The site on this phosphoesterase from the Terrabacteria group poses a mixed chemical problem. The target's N-terminal methionine lies among loops and strands that offer aliphatic side chains, backbone groups, amides and charges, so a binder has to cover greasy surface without leaving polar groups buried and unpaired. The binder here is a nanobody. Every structure and binding outcome below comes from computation, and nothing is measured.

Target sequence: MNYLVISDTHSIGSKLINLISRYPGYQIIHLGDAQDDLSFLKKMNAIVVRGNCDFEGKDEIILDSIYGKMLITHGHLYNVKNRYDNIYYRGLELNCKYILFGHTHQALAQDINGHYLLNPGSLKNGTYILIEKGIPILKNDFE

Starting nanobody: QVQLVESGGGLVQPGRSLRLSCAASGYDFSLMNMAWYRQAPGKQRELVASIDRVGEGDYADSVKGRFTISRDNGKNTVYLQMNSLKPEDTAVYYCNVNFGDYWGQGTQVTVSS

This is the structural model for those sequences.
Amino acid sequence: MNYLVISDTHSIGSKLINLISRYPGYQIIHLGDAQDDLSFLKKMNAIVVRGNCDFEGKDEIILDSIYGKMLITHGHLYNVKNRYDNIYYRGLELNCKYILFGHTHQALAQDINGHYLLNPGSLKNGTYILIEKGIPILKNDFE
Amino acid sequence: QVQLVESGGGLVQPGRSLRLSCAASGYDFSLMNMAWYRQAPGKQRELVASIDRVGEGDYADSVKGRFTISRDNGKNTVYLQMNSLKPEDTAVYYCNVNFGDYWGQGTQVTVSS
């Protein structure tokens, strides 16, 4: 299973459609603040969490994968603009290998003691993350 | 609402094979990632295999090389071919759609001499 991880698209429209078409069969994970993109993401059976600009959705999802569990959240509830320890310890408590968040619009991919701390940034800035056979890959594709 | 019906479980001897089926309804099956989970008594439910919408499968290490996940979009069905069964494979097996919260009754697999 391969994953396309995006966040903070803020009604980006056609750029989202073009990106998704490059990765057929990838499970789409959207980390919140989709706004008008939400209806299309639902049509594509994306896993979507609620951002601070969204009205609907779950605040947090724990996703199983063959490669380990994923903590999926927007991050606004964990003070991620200032520090990462709250969300990191949440991931450890839940025995998650992958800790996925957005909100900051700053792309990040770090391995901290065998746990991946991953933020795709905002797709409107041309960044996203692939998880291919359990390996995170930060992409900076403005096209 | 999605409905999932698992079948094909039974009592078999170690080293034998079973084929599980999961019929899905209420959704466009071709757009969905599918998975098989299992739950042994007193244990947490665990992911066994998954298959994406283009037919690529992934497996837990404990079943890799013995189990094969497949799908038939024309029949809205996902399969789990289980070969070389071991007593450790004894569990209730569940299918799941898009890693969501929809769970059926499951199908019991018992591997015993």
């Amino acid at each position: 299973m391969n994953y396309l991880v995006i966040s903070d698209t803020h009604s980006i429209g056609s750029k989202l459609i073009n990106l998704i078409s490059r990765y057929p069969g990838y499970q789409i994970i959207h980390l919140g603040d989709a706004q008008d993109d939400l209806s299309f993401l639902k049509k594509m059976n994306a896993i979507v969490v609620r951002g601070n600009c969204d009205f609907e959705g779950k605040d947090e999802i724990i996703l199983d994968s063959i490669y380990g569990k994923m903590l999926i959240t927007h991050g606004h509830l964990y003070n991620v603009k200032n520090r990462y320890d709250n969300i990191y310890y949440r991931g450890l408590e839940l025995n998650c290998k992958y800790i996925l968040f957005g909100h900051t619009h700053q792309a990040l991919a770090q391995d901290i003691n065998g746990h991946y701390l991953l933020n795709p940034g905002s797709l409107k800035n041309g960044t996203y993350i692939l998880i291919e056979k359990g390996i995170p890959i930060l992409k900076n594709d403005f096209e | 609402q999605v409905q999932l019906v698992e079948s094909g479980g039974g009592l078999v001897q170690p080293g034998r094979s079973l084929r599980l089926s999961c019929a899905a309804s209420g959704y466009d099956f071709s757009l969905m990632n599918m998975a098989w989970y299992r739950q042994a008594p007193g244990k947490q439910r665990e992911l066994v295999a998954s298959i994406d919408r283009v037919g690529e499968g992934d497996y837990a290490d404990s079943v890799k090389g013995r189990f094969t996940i497949s799908r038939d979009n024309g029949k809205n069905t996902v399969y789990l071919q289980m070969n070389s069964l071991k007593p450790e494979d004894t569990a209730v097996y569940y299918c799941n759609v898009n890693f969501g919260d929809y769970w059926g009754q499951g199908t019991q697999v018992t591997v015993s001499s």

Numbering is sequential along each chain and follows no antibody scheme. In the starting model, binder N33 in CDR1, D52 in CDR2 and F99 in CDR3 surround target M1, while framework Y37 and L47 meet the target stretch from D64 to I66. Each mutant is built on and compared with the baseline, the best design so far.

F99->G in CDR3 is a probable large improvement in binding. The phenylalanine rests against target M1 and L63, whereas glycine only grazes I47 and L63. Elsewhere, binder N98 gains a hydrogen bond to target Q27, and binder D58 loses its salt bridge to target K133. Removing the ring may let the loop settle into a fit worth more than the lost contacts. This mutant becomes the baseline.

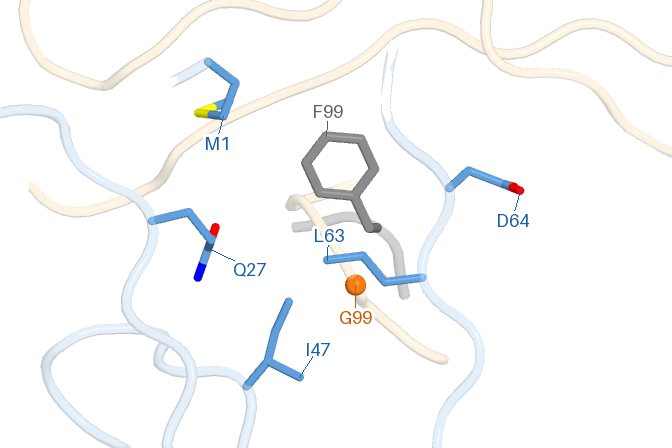
F99->G near target M1, Q27, I47, L63 and D64, with the old side chain gray, the new residue orange and target residues blue. Dashes in these pictures mark polar contacts in a single prediction; the text counts only contacts that most of the models share.

The predicted outcome of S50->Y in CDR2 is a heavy loss. Serine lightly touches target M1 and I66. Tyrosine lies against M1, but binder N33 and D52 both lose their packing there, which suggests that the ring gains its contact by displacing its neighbours.

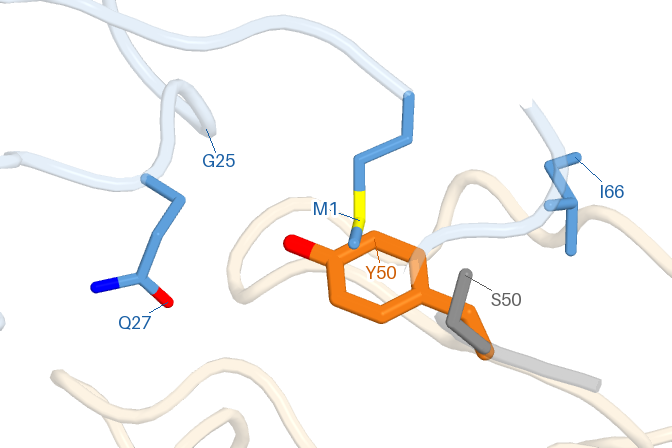
S50->Y with target M1, G25, Q27 and I66.

For D101->T in CDR3, the computed verdict is a loss. Aspartate forms a salt bridge with target K58, which threonine hardly reaches. A neutral hydroxyl is probably a poor substitute for a carboxylate opposite this lysine.

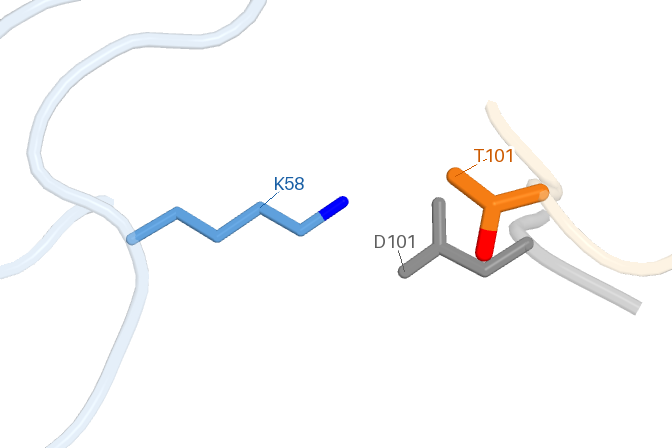
D101->T beside target K58.

Predicted affinity for the N33->D mutant goes down sharply. Asparagine sits against target M1 and hydrogen-bonds to Q27, while the mutant cannot be placed reliably on the target. The two side chains are almost the same shape, so the missing amide donor or the added charge is the likely cause.

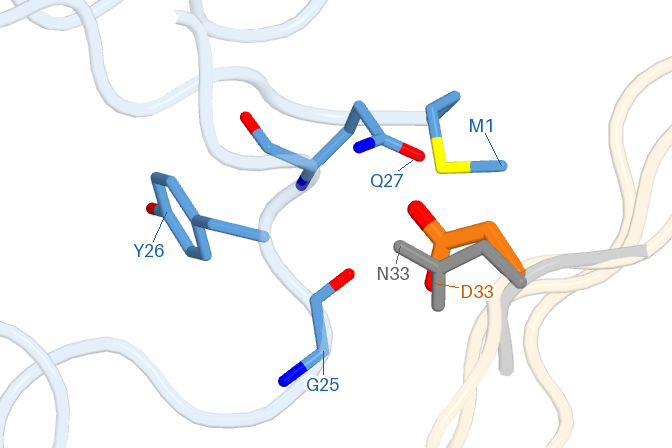
N33->D laid onto the earlier design's pose, with target M1, G25, Y26 and Q27.

G99->Y is a probable severe impairment. Tyrosine makes firmer contact with target L63, but binder N98 gives up its hydrogen bond to target Q27 and instead bonds and packs with target N45. Both aromatic residues at position 99 lack that Q27 bond and fare far worse than glycine, supporting the idea that bulk here misplaces the loop.

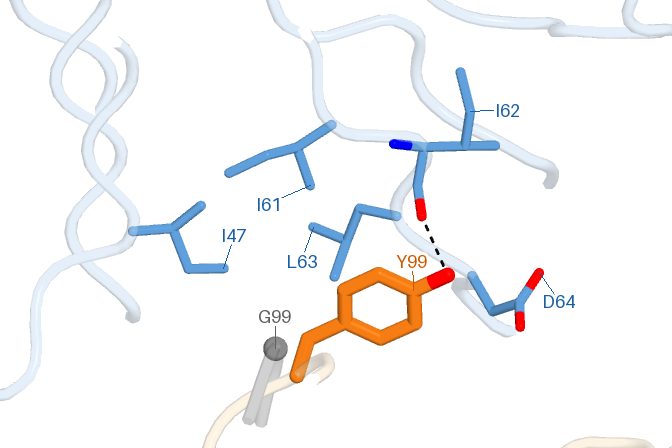
G99->Y with target I47, I61, I62, L63 and D64.

The modelled outcome of S50->V is a large loss. Serine's light contacts with target M1 and I66 give way to a complex too uncertain to interpret. Valine and tyrosine are both bulkier and more hydrophobic than serine, which may suit this spot poorly.

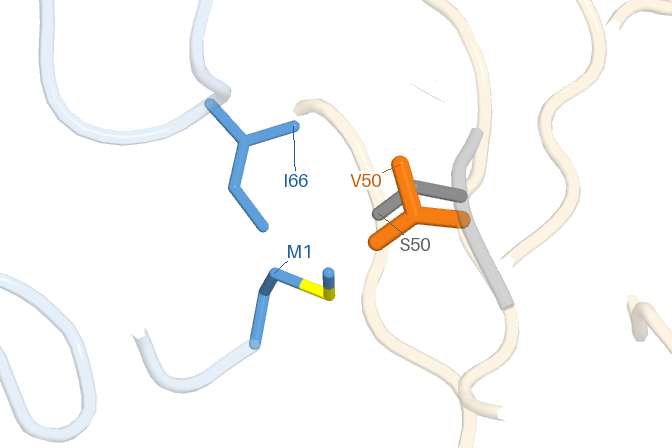
S50->V with target M1 and I66.

For R53->S in CDR2, the computed verdict is neutral. Although arginine hydrogen-bonds to the target backbone in the starting model, in the baseline it only skims target I20, Y23, P24, G25 and M44. Serine keeps a faint contact with G25. Such glancing contacts seem to be worth little, and the baseline retains R53.

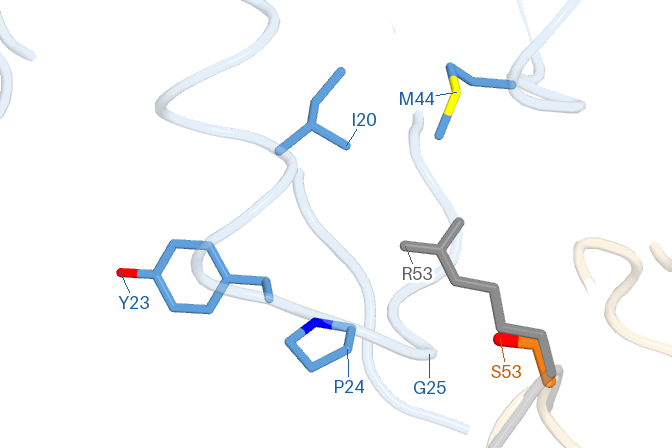
R53->S with target I20, Y23, P24, G25 and M44.

Predicted affinity for the N33->S mutant falls steeply. No dependable binding arrangement emerges to replace asparagine's contacts with target M1 and Q27. Serine is neutral, so unwanted charge cannot be the whole explanation at this position. It may be too short to serve both partners.

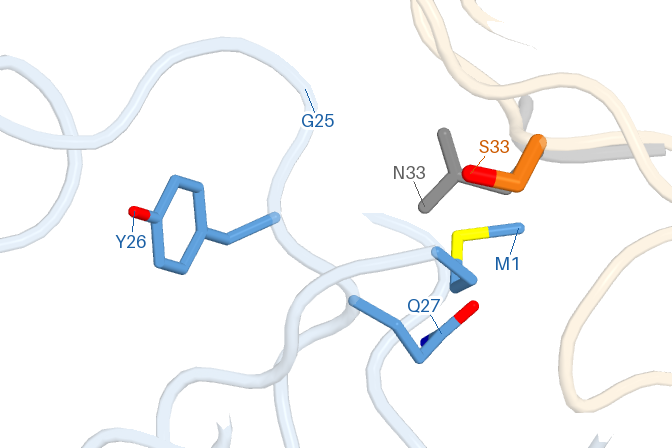
N33->S superposed on the earlier design's pose, with target M1, G25, Y26 and Q27.

N33->R is a probable major impairment. Again the model finds no trustworthy placement, although arginine has ample length and hydrogen-bond donors. Taken together, the three replacements suggest that the space by target M1 and Q27 calls for both the size and the neutral amide of asparagine.

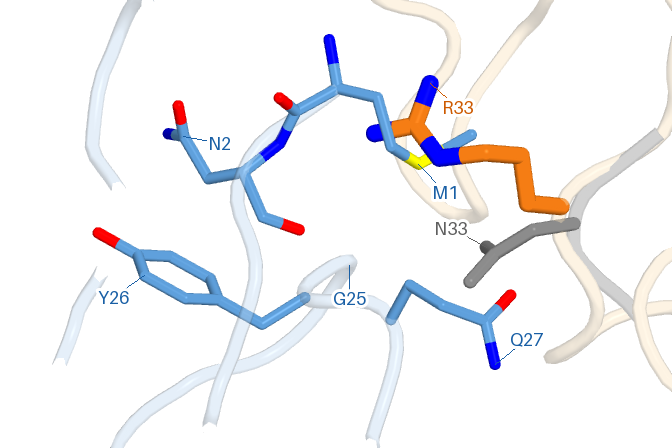
N33->R laid onto the earlier design's pose, with target M1, N2, G25, Y26 and Q27.

The expected effect of I51->V in CDR2 on binding is essentially none. Both residues just brush target M1, so the extra methyl group of isoleucine appears to do little at the interface. I51 stays.

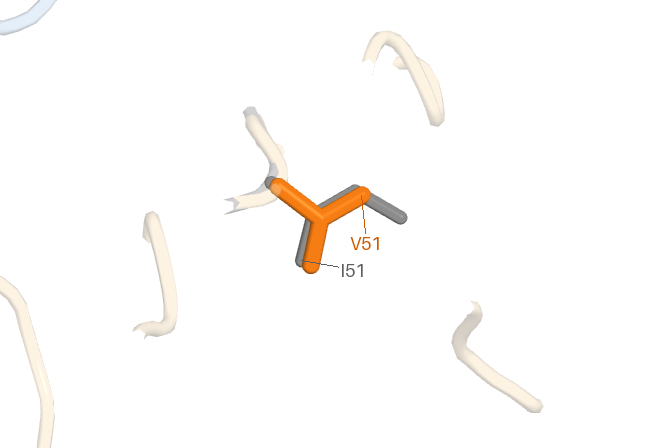
I51->V, with no target residue close enough to be drawn.

For V54->S in CDR2, the computed verdict is a loss. Valine covers target P24 and G25, while serine holds no consistent contact. A proline ring and the exposed backbone of a glycine plausibly suit a small hydrophobic partner better than a hydroxyl that is readily solvated.

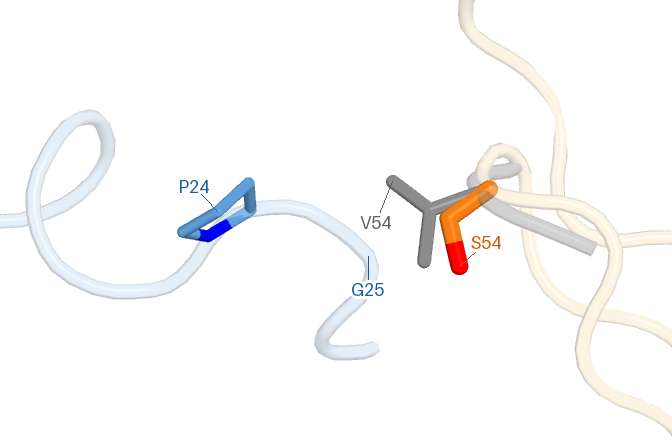
V54->S with target P24 and G25.

Predicted affinity for the D52->S mutant goes up. Both side chains nestle against target M1 and G25, so the contacts do not explain the gain. One possibility is that serine costs less to strip of water than a carboxylate with no salt bridge. S52 joins G99 in the baseline.

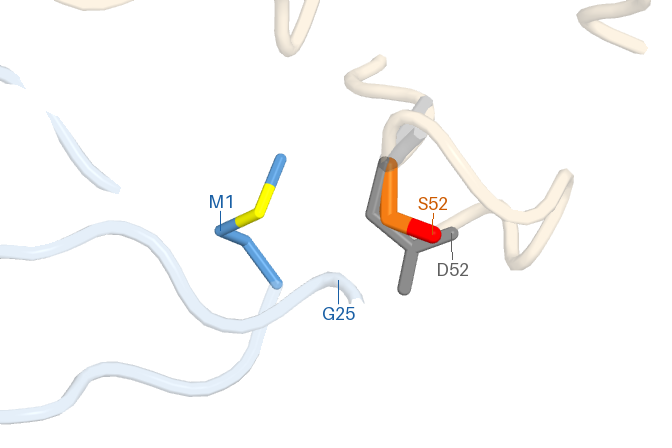
D52->S with target M1 and G25.

S50->D is a probable improvement. Where serine only grazes target M1, aspartate packs against it and hydrogen-bonds to its backbone. A compact acceptor seems to offer what tyrosine and valine do not, and a carboxylate could also be attracted to the free amino group that starts the target chain. D50 is carried forward. It is tried only after the nearby charge at binder position 52 is gone, so its benefit may depend on that change.

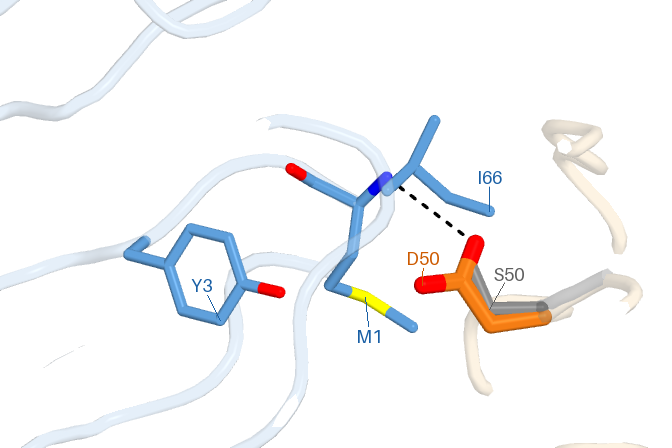
S50->D with target M1, Y3 and I66.

The predicted outcome of I51->L is no appreciable difference. Leucine has the same marginal contact with target M1 as isoleucine. As with valine, the exact aliphatic shape seems unimportant, and the baseline keeps I51.

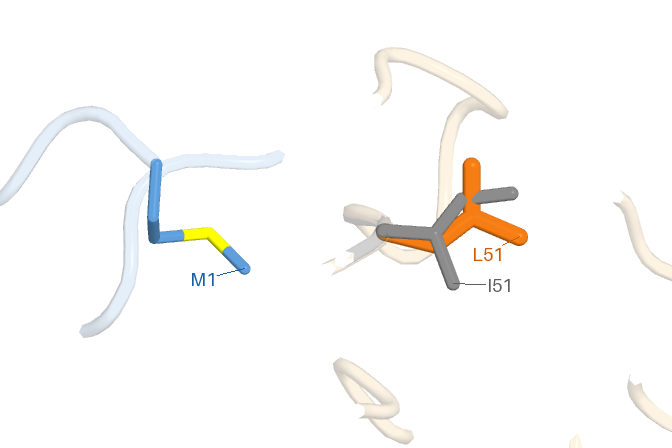
I51->L beside target M1.

For N98->Y in CDR3, the computed verdict is neutral. Asparagine packs and hydrogen-bonds with target Q27. Tyrosine spreads over target M1, Y3, Q27 and L63, with hydrogen bonds to Y3 and the backbone of D64. The wider contact brings no clear advantage, perhaps because losing the Q27 bond and accommodating the ring offset it. N98 stays.

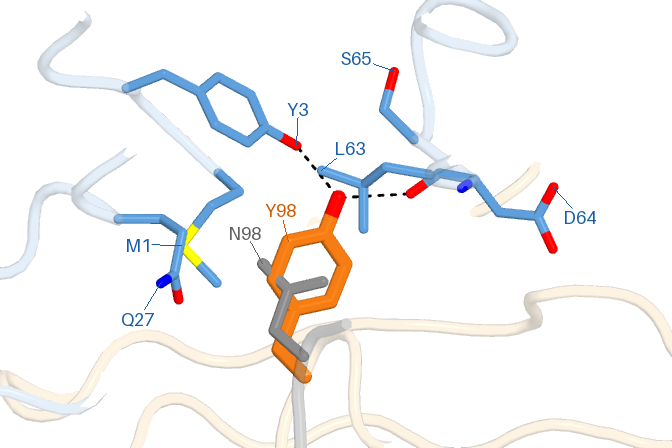
N98->Y with target M1, Y3, Q27, L63, D64 and S65.

Predicted affinity for the S52->G mutant drops sharply. Serine's packing against target M1 and G25 dwindles to a light touch. Binder V54 also loses its packing with target G25, as does binder D58 with target I66. A small side chain here may brace CDR2, whereas glycine leaves a gap and a looser backbone. S52 is retained.

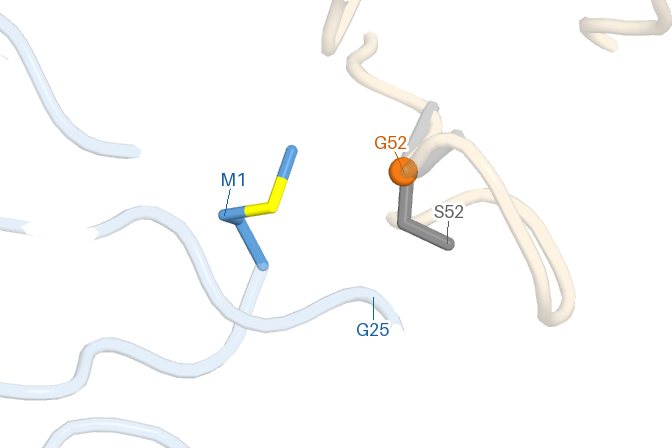
S52->G with target M1 and G25.

The best design overall combines F99->G, D52->S and S50->D. It is predicted to bind far better than the starting nanobody, and its interface is modelled with confidence.

Final nanobody: QVQLVESGGGLVQPGRSLRLSCAASGYDFSLMNMAWYRQAPGKQRELVADISRVGEGDYADSVKGRFTISRDNGKNTVYLQMNSLKPEDTAVYYCNVNGGDYWGQGTQVTVSS

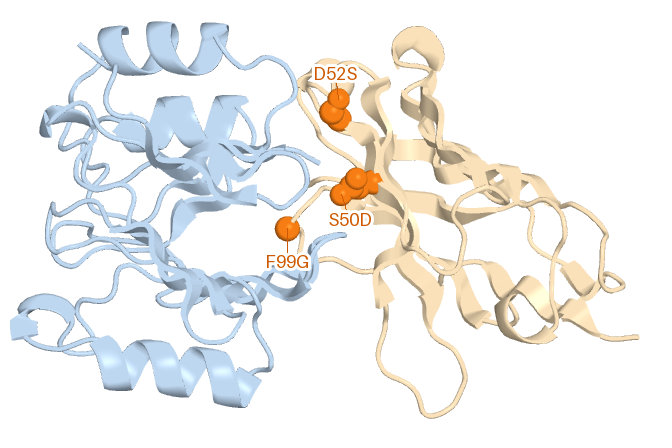
The whole final complex, with the target pale blue, the binder pale orange and side chains that differ from the start as orange spheres.

The predictions favor a binder that surrounds target M1 with compact polar side chains: asparagine at 33 to reach target Q27 as well, aspartate at 50 to bond to the M1 backbone, and serine at 52 to pack against target M1 and G25. Around this centre they favor a small hydrophobic residue at 54 for target P24 and G25, an acid at 101 for target K58, and glycine at 99, which appears to let binder N98 meet target Q27. Binder Y37, L47 and D58 complete the modelled interface along target D64 to Y67, though they are never varied, and positions 51, 53 and 98 tolerate the replacements tried.

The changes to avoid, by these predictions, are aromatic rings at 99, bulky or hydrophobic residues at 50, replacing the amide at 33, stripping 52 to glycine, and giving up the hydrophobic contact at 54 or the charge at 101. On this target, a side chain that adds contacts of its own seems a poor trade when it costs its neighbours theirs.